# A nanobody at the helical face of Plav_1371

Our target was Plav_1371, a UPF0235 protein from Alphaproteobacteria, and the binder was a 116-residue nanobody. Everything you will hear about structure and binding came from a prediction model, not from a laboratory experiment.

Target sequence, possibly one domain of the protein: MPLRPVSGGVSLRLRVTPRGGADRIDGLAADASGEPFLRVRVSAVAEKGKANDAVLKLLARALRLPRSAFAVASGEAGRTKSVTISGDTERLMADLGDWLAHLEKTPG

Starting nanobody: EVQLQASGGGLVQAGGSLRLSCAASRSSSKIMFEGWYRQAPGKQRELVASILFNNRTRYPDSVKGRFAISRDNAENTVYLQMNSLKPEDTAVYYCNTVTLQGEEFWGQGTQVTVSS

Predicted structure:
Amino acid sequence: MPLRPVSGGVSLRLRVTPRGGADRIDGLAADASGEPFLRVRVSAVAEKGKANDAVLKLLARALRLPRSAFAVASGEAGRTKSVTISGDTERLMADLGDWLAHLEKTPG
Amino acid sequence: EVQLQASGGGLVQAGGSLRLSCAASRSSSKIMFEGWYRQAPGKQRELVASILFNNRTRYPDSVKGRFAISRDNAENTVYLQMNSLKPEDTAVYYCNTVTLQGEEFWGQGTQVTVSS
């Protein structure tokens, strides 16, 4: 699962494709070491800040959480990123876990 | 791809009721969020009811206990039952759908006018 509890919220591991035509969450995958990540595409170019902002906006929209709860924690320059989501860790783990399970069943 | 058609608005006296409908042009098994927003002239659009893919509903305090959202998956339709209407509920009401993948769709809106 690409979702982990952290102090003050949760952390979500992503791989981002810039200039991907549209903003959407493509589904779950795993890297070569078997570590899971969420595939995300955004239409924004890979210019510093623009792709990250588009990713955070897309996640906030899909998860129905305030944009201010989201921040890029690591991987700002690369395609693999960690995003923190602030809030009640237990509730976020449950709700986002349910979302990931449903996304896996209907990858699109 | 998906088009939303909002309907059911109209003029009603304070204390009355209305039921809004939001019909989708096709079914989708990828729905994350369905909601109703309203916007009065000169004000920002505000969420008044929502239902998530796990059937959890939410309402702001201004309408809690008076409004109820529901869905009919067989008819690809979401409803907003509005009871005990107040003049302050006067607005254009818009339905909104967001998919699990983050795609967003809006209806054109339907006018609700509550007279004192």
């Amino acid at each position: 699962m690409p979702l982990r509890p952290v102090s003050g919220g949760v952390s979500l591991r992503l791989r981002v494709t810039p200039r991907g035509g549209a903003d959407r969450i493509d589904g779950l995958a795993a890297d070569a070491s078997g570590e899971p990540f969420l595939r995300v595409r955004v239409s924004a170019v890979a210019e510093k800040g623009k792709a990250n902002d588009a990713v955070l906006k897309l996640l906030a929209r899909a998860l129905r959480l305030p944009r201010s709860a989201f921040a890029v924690a690591s991987g700002e320059a690369g395609r693999t990123k960690s995003v923190t989501i602030s809030g009640d860790t237990e509730r976020l783990m449950a709700d986002l876990g349910d979302w990931l399970a449903h996304l896996e069943k209907t990858p699109g | 791809e998906v088009q939303l058609q909002a309907s059911g608005g109209g003029l009603v006296q304070a204390g009355g009721s209305l039921r809004l409908s939001c019909a989708a042009s096709r079914s989708s098994s990828k729905i994350m969020f369905e909601g109703w927003y309203r916007q009065a002239p000169g004000k920002q659009r505000e969420l008044v009811a929502s239902i998530l893919f796990n059937n959890r509903t939410r309402y702001p305090d201004s309408v809690k206990g008076r409004f109820a959202i529901s869905r009919d998956n067989a008819e690809n339709t979401v409803y907003l039952q509005m009871n005990s209407l107040k003049p302050e509920d006067t607005a254009v009401y818009y339905c909104n759908t967001v998919t699990l993948q983050g795609e967003e769709f809006w209806g054109q809106g339907t006018q609700v006018t509550v007279s004192s």

The site was mostly helical. One stretch of the target offered R61, A62 and L63, with R64 in the adjoining loop. Another offered the acidic D95 and D98, followed by W99, H102 and L103, and a strand contributed R24 and I25. Residues are numbered sequentially along each chain, without an antibody scheme. A script chose the mutations, and each design was compared with the running best.

## Around the helices and target R64

We began with F53S in the binder's CDR2, where the phenylalanine lay against target D98, W99 and H102. The design ranked far lower than the start. The model could not place it reliably, so I can only infer that serine was too small and polar to cover that patch.

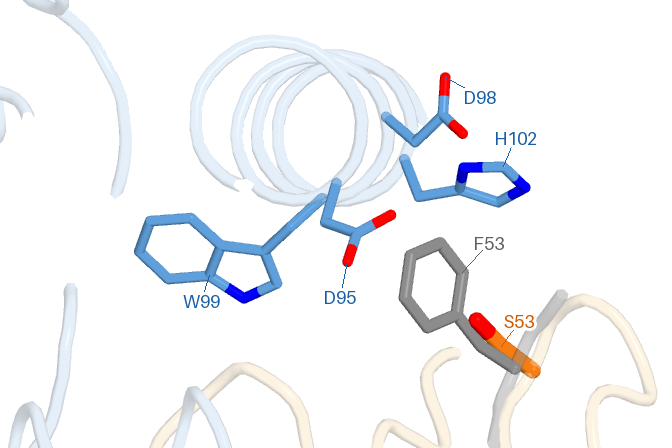
F53S near target D95, D98, W99 and H102, with the variant laid onto the earlier pose, the old side chain gray, the new one orange and target residues blue. Throughout, dashed lines are the polar contacts of just the one model drawn; the description keeps to bonds found in a majority of the models.

Next came E104L in CDR3, replacing a glutamate that rested on target R61. Predicted affinity decreased sharply, and no dependable pose emerged. Although the glutamate had formed no salt bridge, its negative charge may have suited this arginine-rich surface.

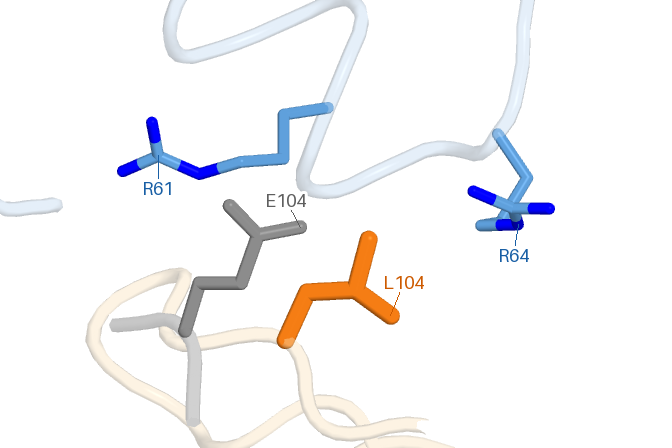
E104L beside target R61 and R64.

Binder V98 also leaned on target R61, and V98Q made it longer and polar. By the model, this design was much less likely to bind. Its placement was uncertain, but a compact hydrocarbon probably fitted the greasy stem of the arginine better than an amide did.

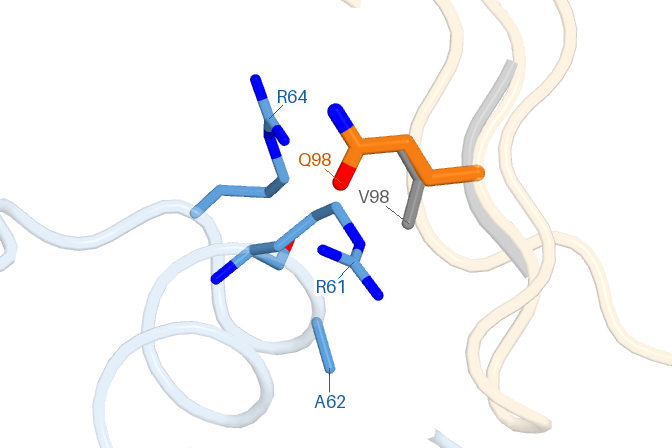
V98Q near target R61, A62 and R64, with the variant laid onto the earlier pose.

In CDR1, F33Y added a hydroxyl to a ring that packed against target R64. The mutation was expected to reduce affinity greatly, and it left no trustworthy pose. Perhaps there was no room to extend an already bulky side chain.

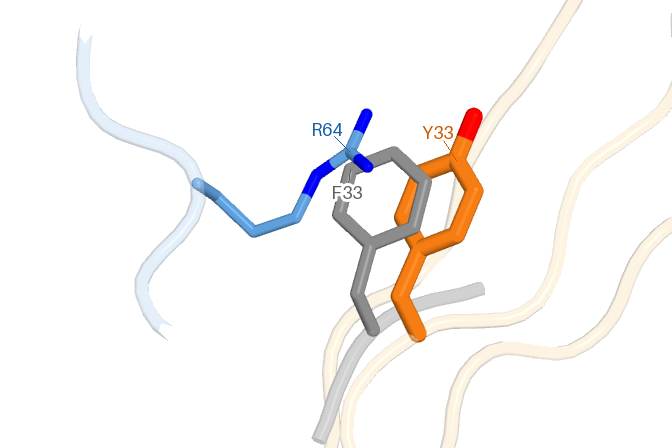
F33Y next to target R64.

With E104K, we returned to the binder glutamate on target R61 and reversed its charge. This design ranked far lower, with an unresolved binding mode. Repulsion from the arginine was plausible, though leucine had suffered too, so the shared problem may have been losing the acid.

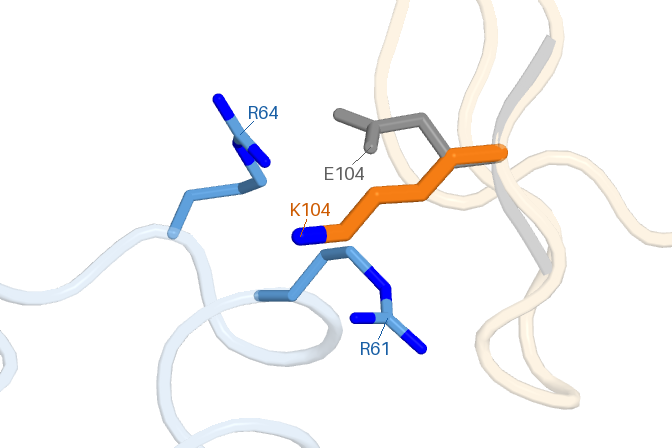
E104K near target R61 and R64, with the variant laid onto the earlier pose.

M32V shortened a CDR1 methionine that touched target L63. Predicted affinity decreased, though less steeply than in the preceding designs. The pose was too uncertain to read, but valine, which branches close to the backbone, may have lacked the reach for that leucine.

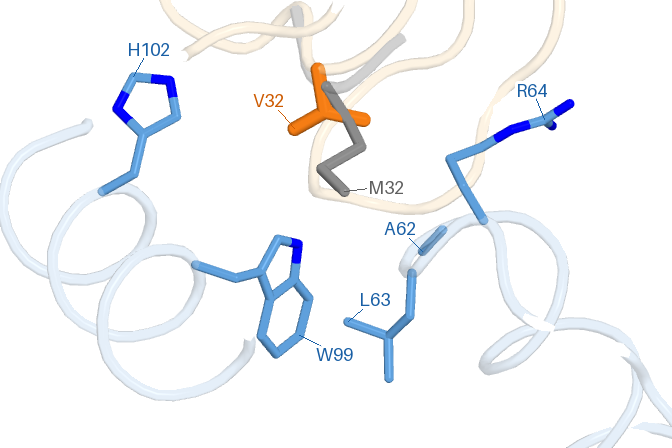
M32V among target A62, L63, R64, W99 and H102.

Now consider binder G102, whose backbone hydrogen-bonded to target R61. G102I gave it a branched side chain, and the design was far less likely to bind, by the model. No convincing complex formed. Isoleucine could have crowded the helix or distorted the CDR3 backbone.

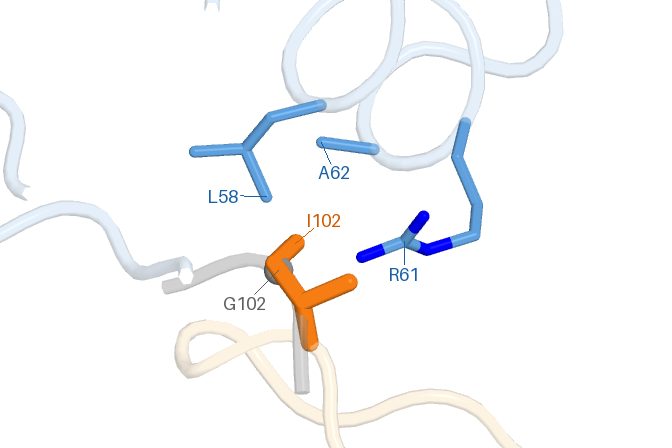
G102I beside target L58, R61 and A62.

V98F put an aromatic ring in place of the binder valine against target R61. It ranked far below the running best and could not be positioned with confidence. Taken with glutamine, this suggested a limit on size, since larger side chains fared poorly whether polar or hydrophobic.

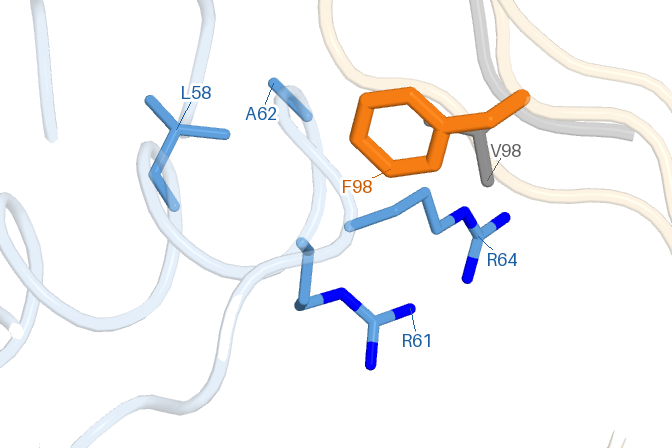
V98F near target L58, R61, A62 and R64.

Then came L100S. This CDR3 leucine packed against target H102 and L103, while its backbone hydrogen-bonded to target W99. Predicted affinity fell a long way, and the pose became unreliable. Serine could in principle make the same backbone bond, so the lost hydrophobic packing was the likelier cause.

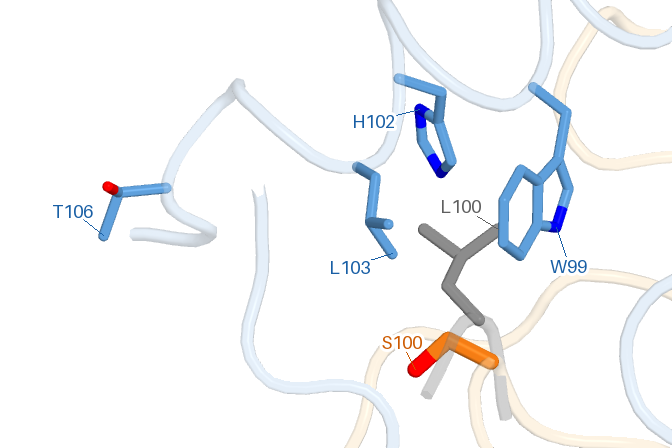
L100S near target W99, H102, L103 and T106.

R56I removed the CDR2 arginine that formed a salt bridge with target D95. The mutation was expected to reduce affinity, although not drastically. The model offered no firm placement, but isoleucine cannot pair with a carboxylate, which probably accounted for the decline.

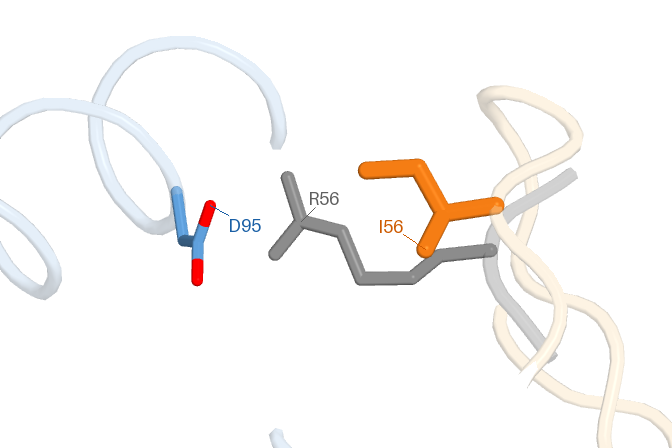
R56I beside target D95.

G102A added only a methyl group to the binder glycine whose backbone bonded to target R61. The design ranked far lower, again without a credible pose. Since alanine and isoleucine both cost so much, I would infer that the loop needed either glycine's close approach or the backbone angles it allows.

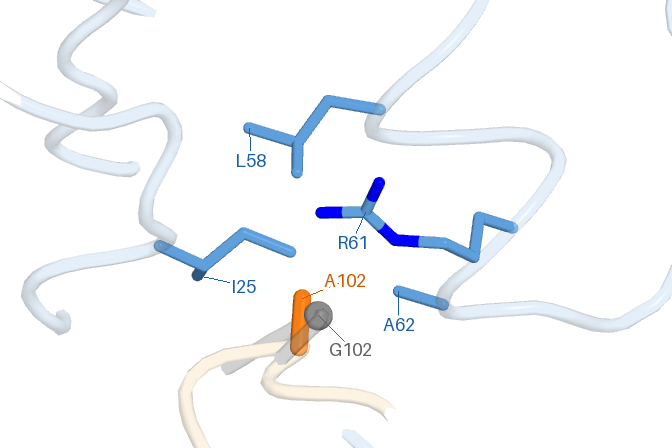
G102A near target I25, L58, R61 and A62.

## Where CDR1 and CDR2 met the target

F53M exchanged the binder ring on target D98, W99 and H102 for a flexible chain. Predicted affinity increased, and this became the running best. The methionine packed only on target H102. Elsewhere, binder E103 gained a salt bridge to target R24, while binder M32 left target L63 and binder Y37 lost its hydrogen bond to target R64. The contacts alone did not explain the gain, but methionine may have kept hydrophobic cover that serine lacked while fitting more easily than phenylalanine.

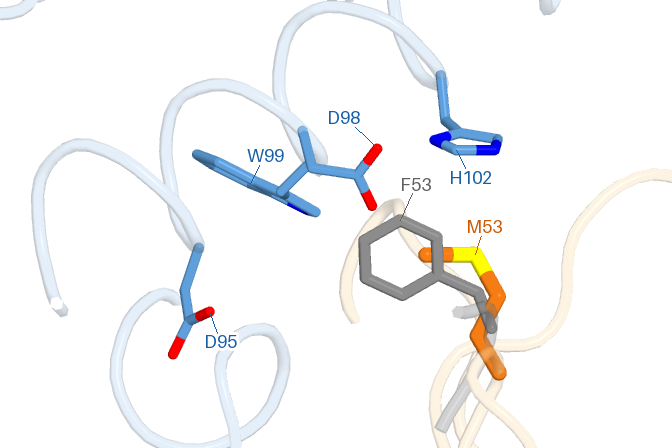
F53M near target D95, D98, W99 and H102.

On that background, F33S replaced the binder phenylalanine against target R64 with a small polar residue. The design ranked higher, so F53M+F33S was carried forward. The serine hydrogen-bonded to that arginine through both backbone and side chain. Binder Y37 regained its bond to it, binder S50 packed against it, and binder M32 reached target W99, although the salt bridge from binder E103 disappeared. Removing the ring probably let the arginine settle among polar partners, which would also fit the earlier result with tyrosine.

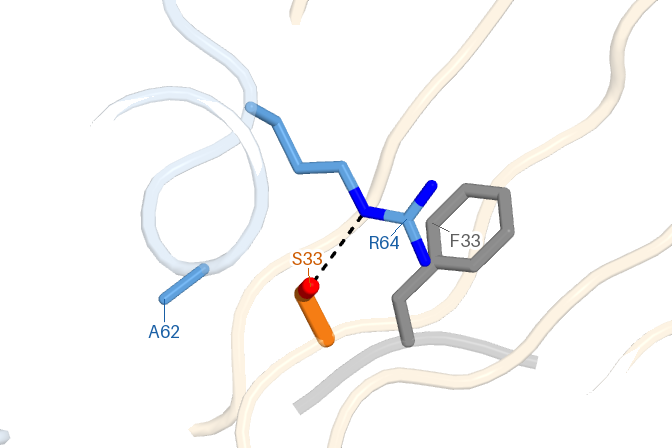
F33S beside target A62 and R64.

N54Q lengthened a CDR2 asparagine that hydrogen-bonded to target D95. Predicted affinity was essentially unchanged, and the running best kept its asparagine. The glutamine only grazed target D98, and binder S50 lost touch with target R64. Meanwhile, binder R56 gained a salt bridge to target D98, along with packing and a backbone hydrogen bond at target A94. These gains and losses may have cancelled.

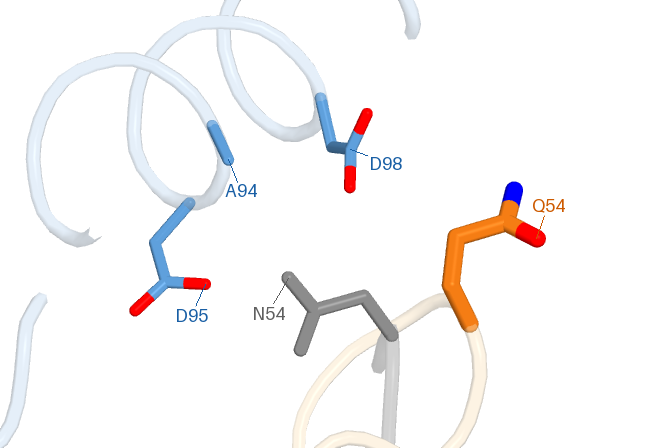
N54Q near target A94, D95 and D98.

## The hydrophobic contacts around target W99

L100R placed a charge where the binder leucine packed on target H102 and L103 and bonded through its backbone to target W99. By the model, the design was far less likely to bind than the running best. The arginine lay at a different spot, hydrogen-bonding to the backbone of target I25, D26 and T106, but close to the like charge of target R24. Binder M32 and L52 found new packing, while binder L52 and N54 lost target D95. As with serine, giving up the leucine's packing was the likely cost, and the new hydrogen bonds did not appear to repay it.

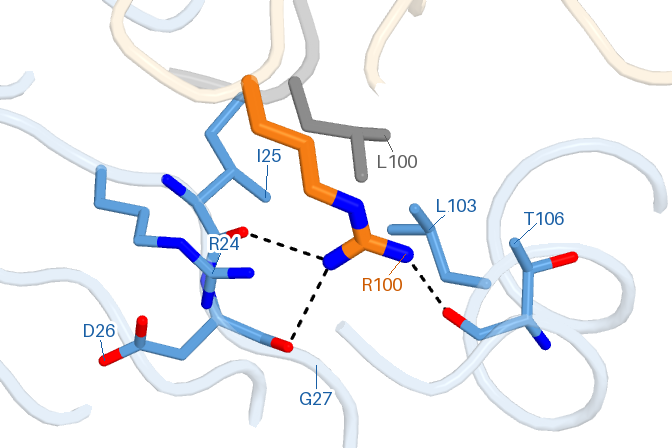
L100R near target R24, I25, D26, G27, L103 and T106, with the old binder laid onto the new pose.

M32F enlarged the CDR1 methionine, which in the running best touched target W99. The mutation was expected to enhance affinity, and it was kept. The ring packed on target A62 and L63 as well as W99, while binder Q101 gave up its packing on target I25. Phenylalanine seemed to span the two helical stretches, consistent with the idea that valine had been too short.

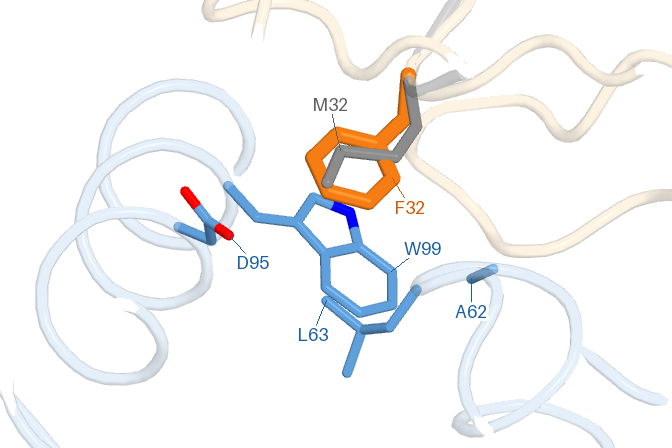
M32F among target A62, L63, D95 and W99.

## The whole interface

The best design overall was M32F+F33S+F53M, which ranked far higher than the start and had a confidently predicted interface.

Its sequence: EVQLQASGGGLVQAGGSLRLSCAASRSSSKIFSEGWYRQAPGKQRELVASILMNNRTRYPDSVKGRFAISRDNAENTVYLQMNSLKPEDTAVYYCNTVTLQGEEFWGQGTQVTVSS

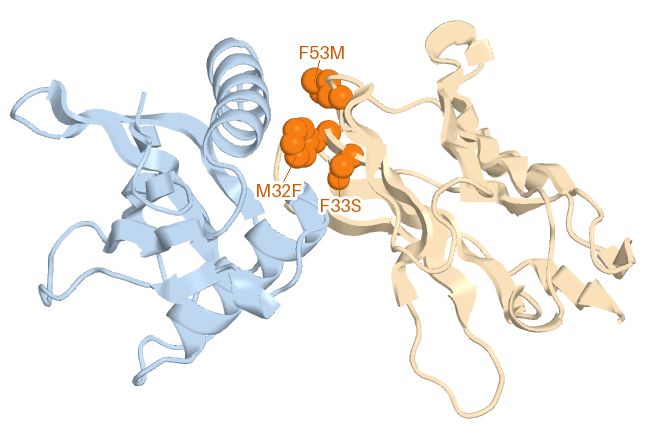
The whole final complex, with the target pale blue, the binder pale orange and side chains that differ from the start shown as orange spheres.

So what did this target want? The predictions favored a large hydrophobic side chain at binder position 32, bridging target A62, L63 and W99, and a small polar one at 33. Binder S33 joined Y37 and N96 in hydrogen-bonding to target R64. In CDR2, they favored a flexible hydrophobe at 53 against target H102 and an arginine at 56 paired with target D95, while either amide served at 54.

In CDR3, the predictions favored the starting residues: a compact valine at 98, glycine at 102 and an acid at 104, all meeting target R61, and leucine at 100 against target H102. They argued against polar replacements at binder 53 or 100, extra bulk at 33, 98 or 102, a shorter side chain at 32, and losing the charges at 56 or 104. Many of those warnings came from designs with uncertain poses, so treat the chemical reasons as hypotheses.